How does an antibody grip a surface where acids, bases and greasy side chains lie side by side? Each charge it covers needs a partner to make up for lost water, and each nonpolar patch needs a matching shape. That is the problem posed by the helices, strands and loop of this site on a stress-response A/B barrel domain-containing protein from Helotiales.

Here is the target: MAGIIRITMFKAPTQSSRDALLKNYEKLSKTAVKNSTPYILSLQAGESQPNDPRTQGYSVVAKTEFKDLEDMKYYEDSCEAHRWFKGEVKNLGVEGVCCVFFEASVVG

And here is our starting antibody Fv: VH: QVQLVESGGGVVRPGRSLRLSCAASGFTFSDYHMNWVRQAPGKGLEWVAYIKDDGGNKYYRDSVKGRFTISRDDSKNTLYLQMNSLRTEDTAVYYCARILPEYSGEFKFYYAMDVWGLGTTVTVSS VL: DIVMTQSPLSLSVTPGEPASISCRSSQSRYISEFNNDVDWYLQKPGHSPQLLIYLDSKRFSGVPDRFSGSGSGTEYTLKISRVEAEDVGVYYCMQSGLNSATFGQGTKLEIK

A model of the two together, with the target as the first chain:
Amino acid sequence: MAGIIRITMFKAPTQSSRDALLKNYEKLSKTAVKNSTPYILSLQAGESQPNDPRTQGYSVVAKTEFKDLEDMKYYEDSCEAHRWFKGEVKNLGVEGVCCVFFEASVVG
Amino acid sequence: QVQLVESGGGVVRPGRSLRLSCAASGFTFSDYHMNWVRQAPGKGLEWVAYIKDDGGNKYYRDSVKGRFTISRDDSKNTLYLQMNSLRTEDTAVYYCARILPEYSGEFKFYYAMDVWGLGTTVTVSS
Amino acid sequence: DIVMTQSPLSLSVTPGEPASISCRSSQSRYISEFNNDVDWYLQKPGHSPQLLIYLDSKRFSGVPDRFSGSGSGTEYTLKISRVEAEDVGVYYCMQSGLNSATFGQGTKLEIK
């Protein structure tokens, strides 16, 4: 059964907003549970490399992995930690967000 | 008693300015995010602007962006809305509203507007 | 842009009967996922709005238990199990996005 990969990119214009996003992702990774059990298979987040014009202002990128679509929908709709994370994004001065998700068709 | 009281409304011609004030009492004003919400005569509610508890983040509906400025003075327990370049479409009752904080476990959430003022009327007409 | 569409826009109910109001969030917006909790407000005639339900389903302090909220994703519902005369007014749903908030158009509830 193929897992679900979710990519979220933020236009976070200040260093303080980027630092806060990463700190909040760290808390999210430690606190996200479904039925009191961790369910996110992996979470990686970082700043995009500065001075690359192809970033188009997306300065923080996160990759989250889920066992299946049900767990990803739980993350989006029901996870208390993710709800907290989303509320905090509102307070960070983020200017744009791009989110995609997919099943891997190609595995290297 | 928790209370919000708006003032500063009036009748003005298009292109003029008004400054609305919202006096807060009965709670620690600096702990709360705040909204302005308006309601045109006979119409529904329309969110106007948001300000974070520390004044750091401000957001506006598109139709007022660049013309309206939300601000707060925590030493006076007062929320403000500076309205420049007023248009007839800005005619409404303006409410200030406080955003409810609540804890669930270790998470502090800011959810909904639990306290509303009585509103102040702004009329923009030729 | 988040668009919140309420249905019905007007509702006439016999006292003691149930009422149900729905609210649908636009599915075309990326940023609606960042704040998909829905709040419900009642504006009684001549009064400021008052909070009824927040976080989709939590009843605000002092709100009678005949009011309940539910929903997920893009569809949300406010139910009144037995309508009383004091319930007359206009009901609004609201959802916040990343940098904005949007109310539904309102549902006017009247006693038949």

Every structure we discuss, and the effect of every change, is computed rather than measured. Numbering runs sequentially along each chain. I label antibody residues heavy-chain or light-chain, and the others belong to the target.

We begin with light-chain Asp37→Gln in CDR-L1, where the aspartate forms a salt bridge with the target's Arg83. This variant's predicted affinity sinks far below that of the start, which we keep. No reliable bound structure emerges. Glutamine is polar but neutral, so I infer that the arginine needs a countercharge.

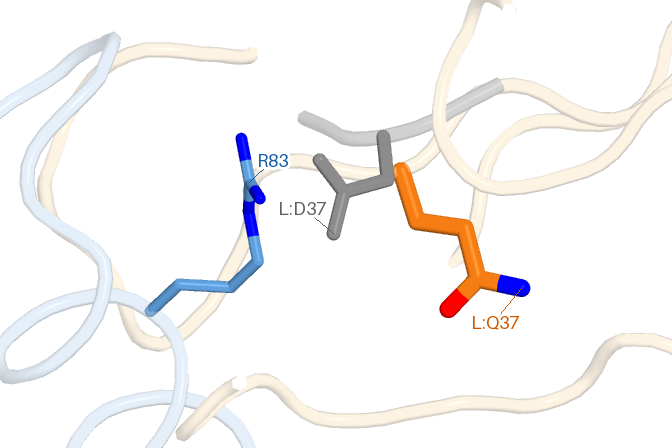
Light-chain Asp37→Gln is overlaid on the earlier pose beside Arg83, with the old side chain gray, the new one orange and the target blue. In every panel, a dashed line is a polar contact in that particular model; some don't hold up in repeat predictions, and the text doesn't count them.

In the same loop, consider light-chain Phe34→Glu. The ring rests against the target's Phe10, Lys86, Val89 and Val97. This change is predicted to decrease affinity sharply, so phenylalanine stays. The complex is too uncertain to read, but placing a carboxylate among mostly nonpolar neighbours is probably costly.

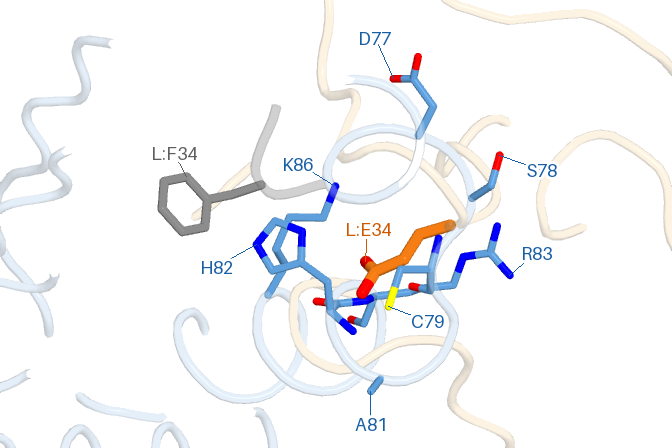
Light-chain Phe34→Glu is overlaid on the earlier pose, near target residues including His82, Arg83 and Lys86.

Now to CDR-H3 and heavy-chain Phe109→Asn. This ring lies on a target helix, against Glu80, Arg83 and Trp84. For this variant, modelled affinity is decreased relative to the start. We have no trustworthy new contacts, though a small amide presumably cannot cover the surface that the ring does.

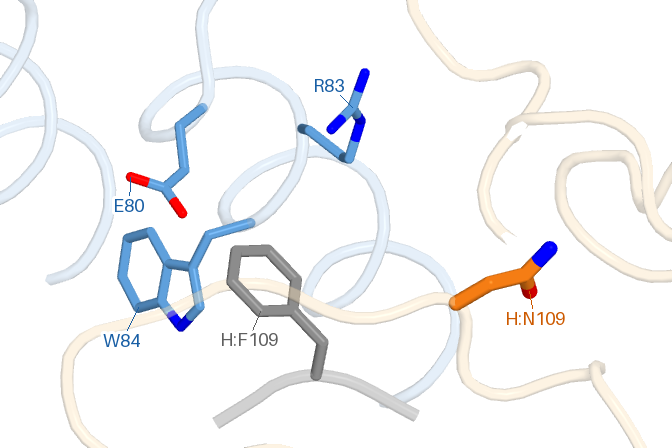
Heavy-chain Phe109→Asn is overlaid on the earlier pose with the target's Glu80, Arg83 and Trp84.

Next comes heavy-chain Glu106→Tyr + heavy-chain Phe109→Lys + light-chain Leu98→Asp. The glutamate leans on Lys27, the phenylalanine covers that same helix, and the CDR-L3 leucine grazes Val89, Lys90, Val94 and Val97. Computed binding strength seems far lower than for the start, which remains the best design so far. The antibody cannot be placed with confidence. Lysine near Arg83 and aspartate near valines both look unfavourable, but we cannot assign the blame to any one change.

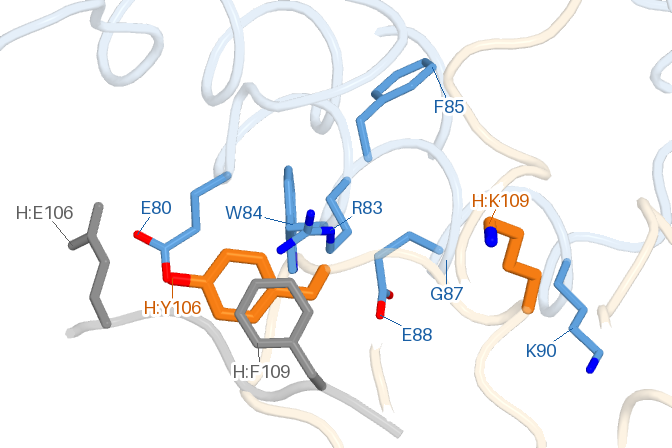
Heavy-chain Glu106→Tyr + Phe109→Lys are overlaid on the earlier pose, near target residues including Glu80, Arg83 and Trp84.

Take light-chain Asn99→Gln, in CDR-L3, where the asparagine only just reaches Val94. With this change, the antibody is predicted to hold the target more firmly, and we carry it forward. Glutamine hydrogen-bonds to the Val94 backbone, and light-chain Leu98 settles against Gly96. One extra methylene probably gives the amide the reach it needs.

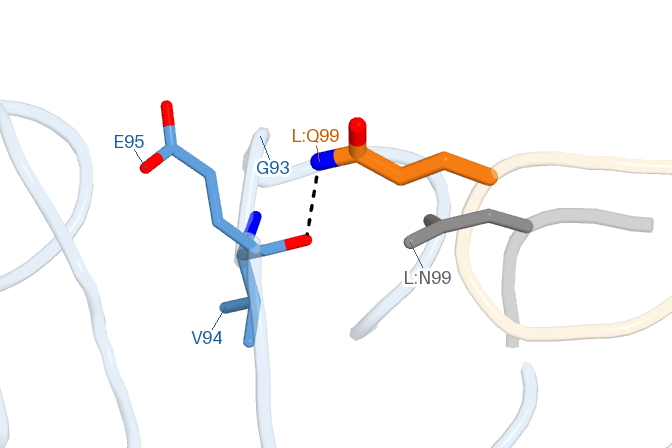
Light-chain Asn99→Gln is shown with the target's Gly93, Val94 and Glu95.

On that background we have heavy-chain Gly56→Ser + heavy-chain Asn57→Val + light-chain Ser96→Asp. In CDR-H2, the glycine has no lasting contact and the asparagine lies against Asn91, while the CDR-L3 serine brushes Lys90. The affinity prediction is an improvement over the best design so far, so all three stay.

The new aspartate forms a salt bridge with Lys90, the valine skims Lys90 through Gly93, and the new serine finds no steady partner. Heavy-chain Tyr59 also gains contact with Gly93, and the light-chain Ser100 backbone hydrogen-bonds to Lys90. The salt bridge is a tempting explanation, but no design isolates it.

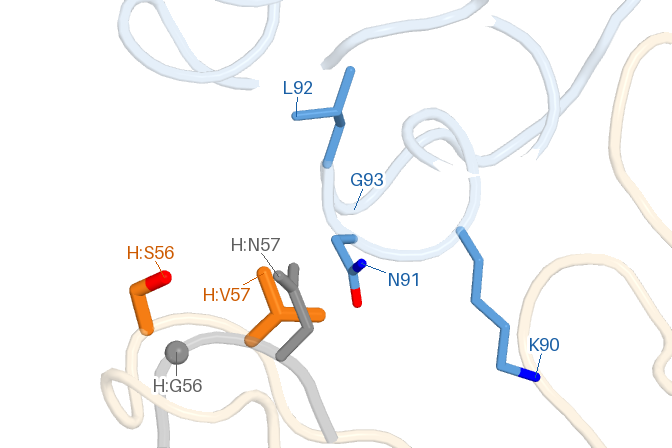
Heavy-chain Gly56→Ser + Asn57→Val appear with the target's Lys90 through Gly93.

What about heavy-chain Tyr59→Asp + heavy-chain Tyr110→Phe + light-chain Asn35→Ser? The first tyrosine lies against Lys90 and Gly93 and hydrogen-bonds to their backbones. The second grazes Glu88 and Asn91, and the asparagine shares a backbone hydrogen bond with Lys86. This variant's predicted affinity falls below that of the best design so far.

Aspartate now hardly reaches Lys90, serine hardly reaches Lys86, and phenylalanine has no regular partner. Light-chain Glu33 loses contacts too, although light-chain Phe34 gains some. Losing the first tyrosine's ring and hydroxyl may matter most, but the effects are entangled.

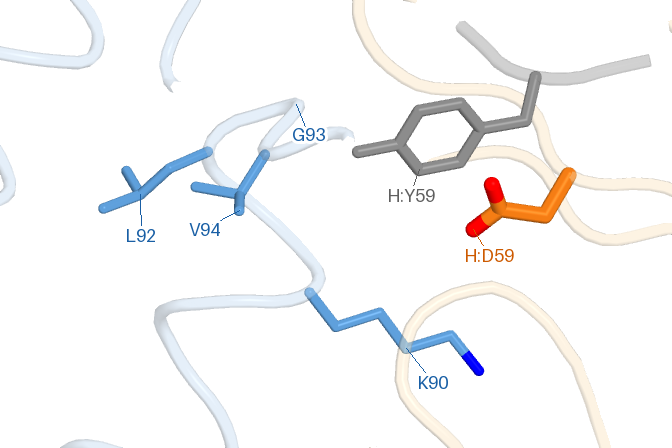
Heavy-chain Tyr59→Asp is shown with the target's Lys90, Leu92, Gly93 and Val94.

Heavy-chain Tyr110→Asp alters only that second tyrosine, which sits in CDR-H3 at the edge of Glu88 and Asn91. The change decreases computed affinity, and we set it aside. The aspartate lands close to Glu88, while light-chain Glu33 and Asp96 lose some packing. Repulsion between the two carboxylates is a likely cause, so even a marginal position can be sensitive to charge.

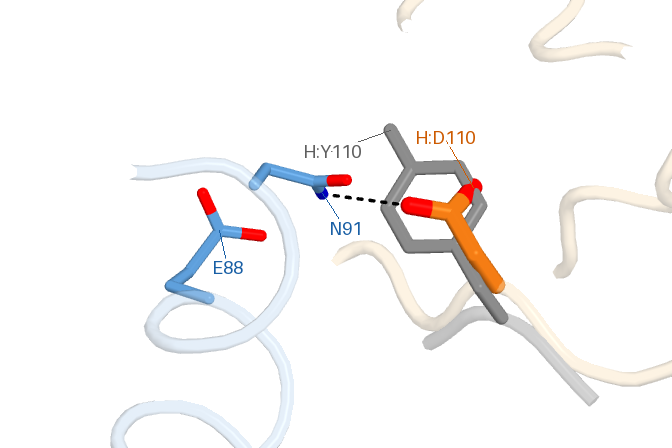
Heavy-chain Tyr110→Asp appears beside the target's Glu88 and Asn91.

Also in CDR-H3 is heavy-chain Pro101→Ile, at a proline with no consistent target contact. For this variant, expected affinity is increased relative to the best design so far, and we keep it.

Isoleucine makes no steady contact either. Elsewhere, light-chain Ile31 meets Cys99 and Phe101 of the target, the light-chain Ser32 backbone hydrogen-bonds to Glu76, and light-chain Asn35 loses its backbone bond to Lys86. Perhaps removing proline's constraint lets the loops settle differently, but direct contacts do not explain the gain.

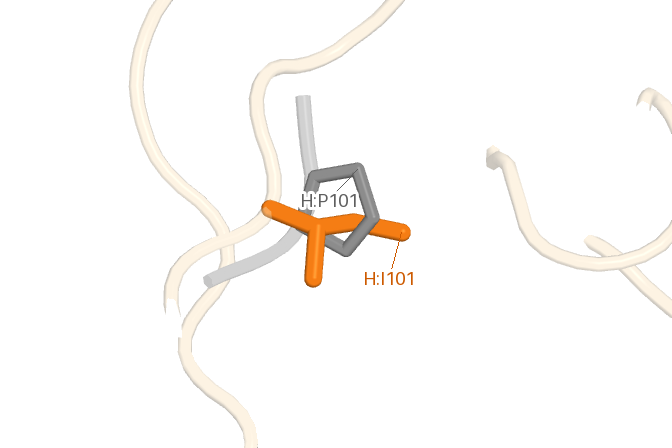
Heavy-chain Pro101→Ile is shown with no target residue near enough to draw.

Back in CDR-H2, heavy-chain Lys52→Arg replaces a lysine that rests on Asn91. Modelled binding strength seems about level with the best design so far, so lysine stays. Arginine keeps the contact and adds a hydrogen bond to the Asn91 backbone, but packing against Lys90, Lys27 and Cys99 is reduced elsewhere. These effects may cancel.

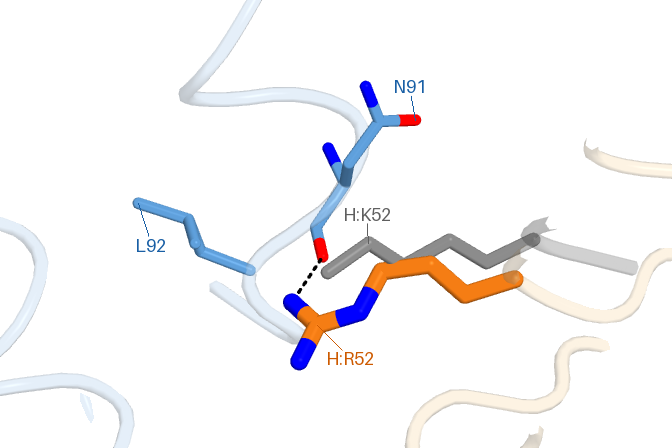
Heavy-chain Lys52→Arg is drawn with the target's Asn91 and Leu92.

Light-chain Ile31→Ala shortens the CDR-L1 side chain lying on the target's Cys99 and Phe101. With alanine, the antibody is predicted to hold the target about as firmly, and we retain isoleucine. That packing disappears, as does the light-chain Ser32 bond to Glu76, while light-chain Glu33 is no longer close to that same acid. Either the lost contacts are worth little, or reduced repulsion offsets them.

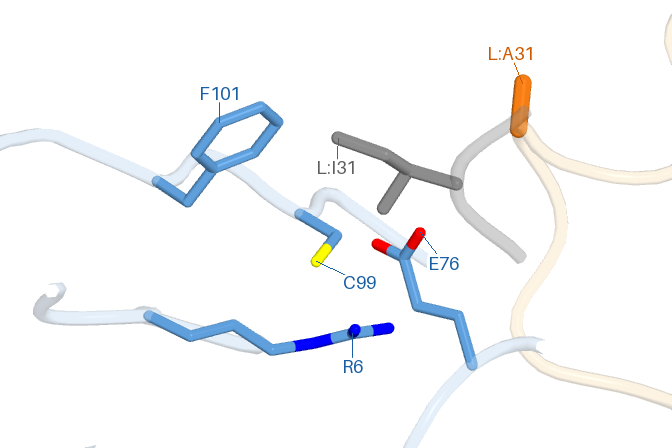
Light-chain Ile31→Ala appears with the target's Arg6, Glu76, Cys99 and Phe101.

Now consider light-chain Gln99→Arg, where glutamine hydrogen-bonds to the backbones of Gly93 and Val94. The affinity prediction shows no real departure from the best design so far, and glutamine stays. Arginine preserves those bonds and leans on Glu95, with some contacts lost elsewhere. I infer that this position needs a donor long enough to reach the backbone, charged or not.

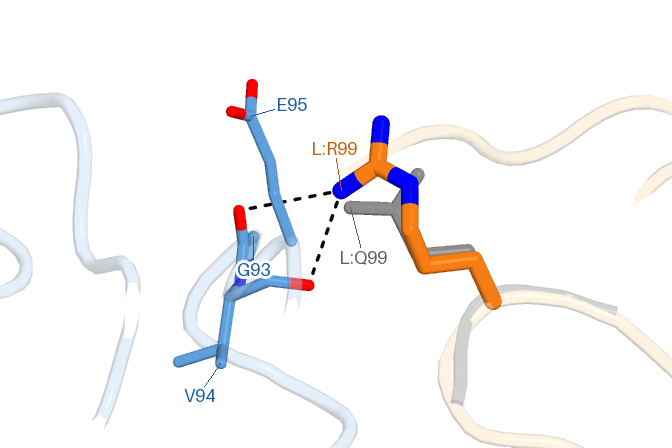
Light-chain Gln99→Arg is shown beside the target's Gly93, Val94 and Glu95.

Our next design is light-chain Asp37→Asn + Leu98→Phe + Ser100→Arg. The aspartate pairs with Arg83, the leucine lies along Val94 through Val97, and the serine's backbone bonds to Lys90. Its predicted affinity drops below that of the best design so far.

Asparagine merely brushes Arg83, phenylalanine keeps only Glu95, and arginine has no stable contact. Heavy-chain Tyr59 also lets go of Gly93. Losing the salt bridge fits our earlier result with glutamine, although any of these changes could contribute.

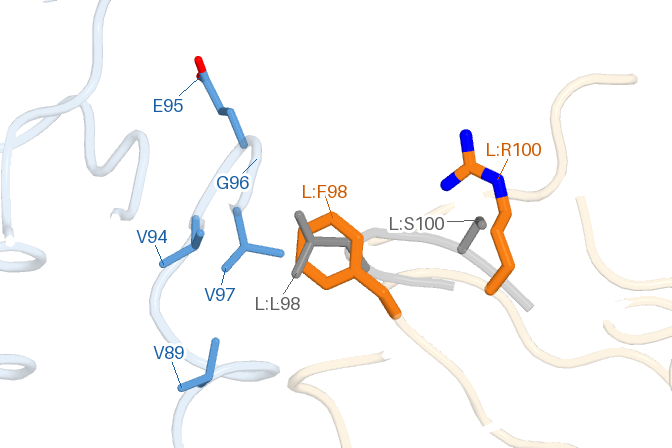
Light-chain Leu98→Phe + Ser100→Arg appear with the target's Val89 and Val94 through Val97.

Heavy-chain Phe107→Tyr adds a hydroxyl to a CDR-H3 ring nestled among Lys27, Thr31, Glu80, Ala81 and Trp84. The change leaves computed affinity essentially unaltered, so we keep phenylalanine. Tyrosine retains most of the packing and hydrogen-bonds to Thr31, while light-chain Ile31 and Ser32 lose contacts. The shared ring probably does most of the work.

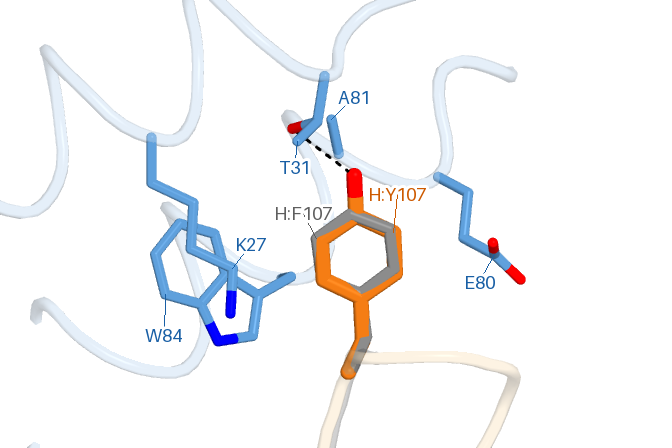
Heavy-chain Phe107→Tyr is drawn among the target's Lys27, Thr31, Glu80, Ala81 and Trp84.

With heavy-chain Phe109→Arg, we return to the ring over Glu80, Arg83 and Trp84. For this variant, modelled affinity is decreased relative to the best design so far. Arginine still touches Arg83 and Trp84, but puts its positive charge beside the former, and heavy-chain Glu106 loses its hold on Lys27. Repulsion may contribute, yet neutral asparagine also fares worse here, which suggests that the nonpolar ring itself matters.

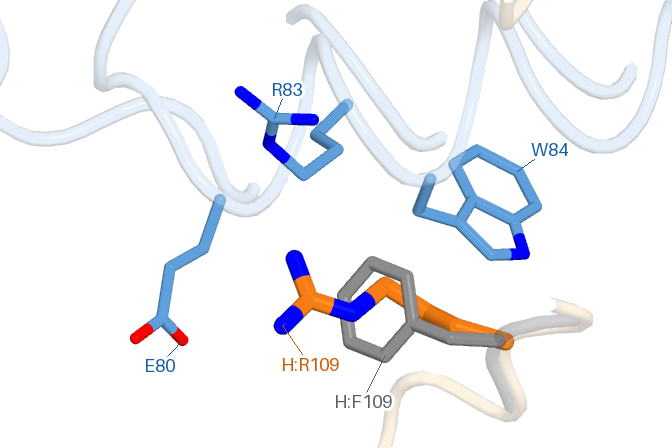
Heavy-chain Phe109→Arg appears with the target's Glu80, Arg83 and Trp84.

In CDR-L2, light-chain Leu55→Gln replaces a leucine that just grazes Arg83. Predicted binding strength seems level with the best design so far, and leucine stays. Glutamine touches Arg83 just as lightly, and light-chain Asn35 rearranges its contacts with Arg83 and Lys86. This position is probably too peripheral for the change to register.

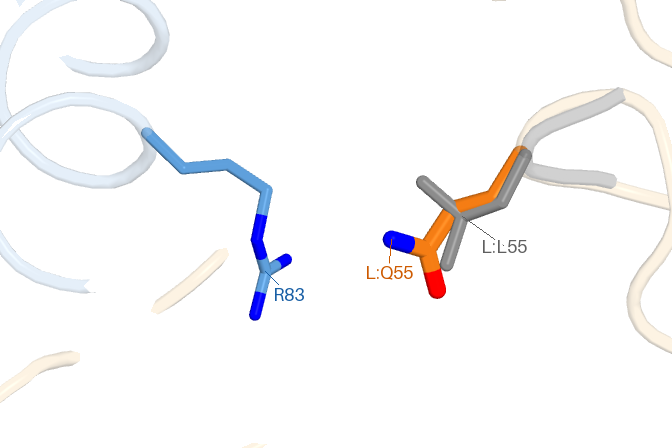
Light-chain Leu55→Gln is shown beside the target's Arg83.

The best design overall therefore carries heavy-chain Gly56→Ser + Asn57→Val + Pro101→Ile and light-chain Ser96→Asp + Asn99→Gln. It has a confidently modelled interface and is predicted to bind far better than the start.

Here is its sequence: VH: QVQLVESGGGVVRPGRSLRLSCAASGFTFSDYHMNWVRQAPGKGLEWVAYIKDDGSVKYYRDSVKGRFTISRDDSKNTLYLQMNSLRTEDTAVYYCARILIEYSGEFKFYYAMDVWGLGTTVTVSS VL: DIVMTQSPLSLSVTPGEPASISCRSSQSRYISEFNNDVDWYLQKPGHSPQLLIYLDSKRFSGVPDRFSGSGSGTEYTLKISRVEAEDVGVYYCMQDGLQSATFGQGTKLEIK

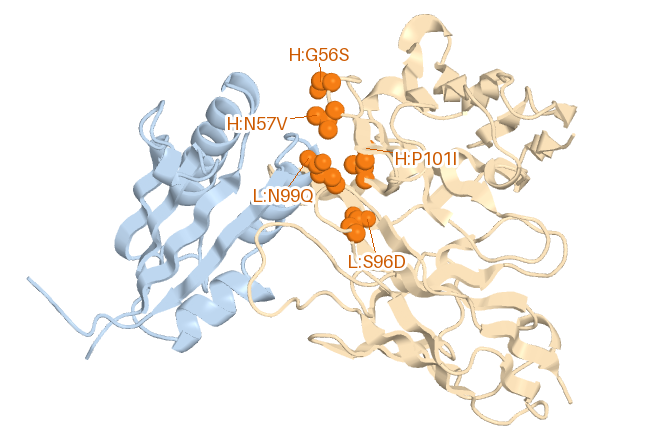
The whole complex is shown with the target pale blue, the antibody pale orange and the side chains that differ from the start as orange spheres.

So what does this target want? Along its helices, the predictions favor aromatic rings, with phenylalanine at heavy-chain 109 and either phenylalanine or tyrosine at heavy-chain 107. They favor acids opposite its bases, most clearly light-chain Asp37 at Arg83. Light-chain Asp96 at Lys90 and light-chain Glu33 at Arg6 fit that pattern, though neither is tested alone.

Along the backbone from Lys90 to Val94, they favor donors with reach: glutamine or arginine at light-chain 99, and probably tyrosine at heavy-chain 59. Behind the interface, they prefer isoleucine to proline at heavy-chain 101, while light-chain 31 and 55 tolerate the changes tried.

They argue against neutralizing light-chain Asp37, putting a base at heavy-chain 109 beside Arg83, or putting an acid at heavy-chain 110 beside Glu88 or in place of light-chain Phe34. And they caution us that an extra hydrogen bond need not raise predicted affinity when contacts elsewhere shift with it.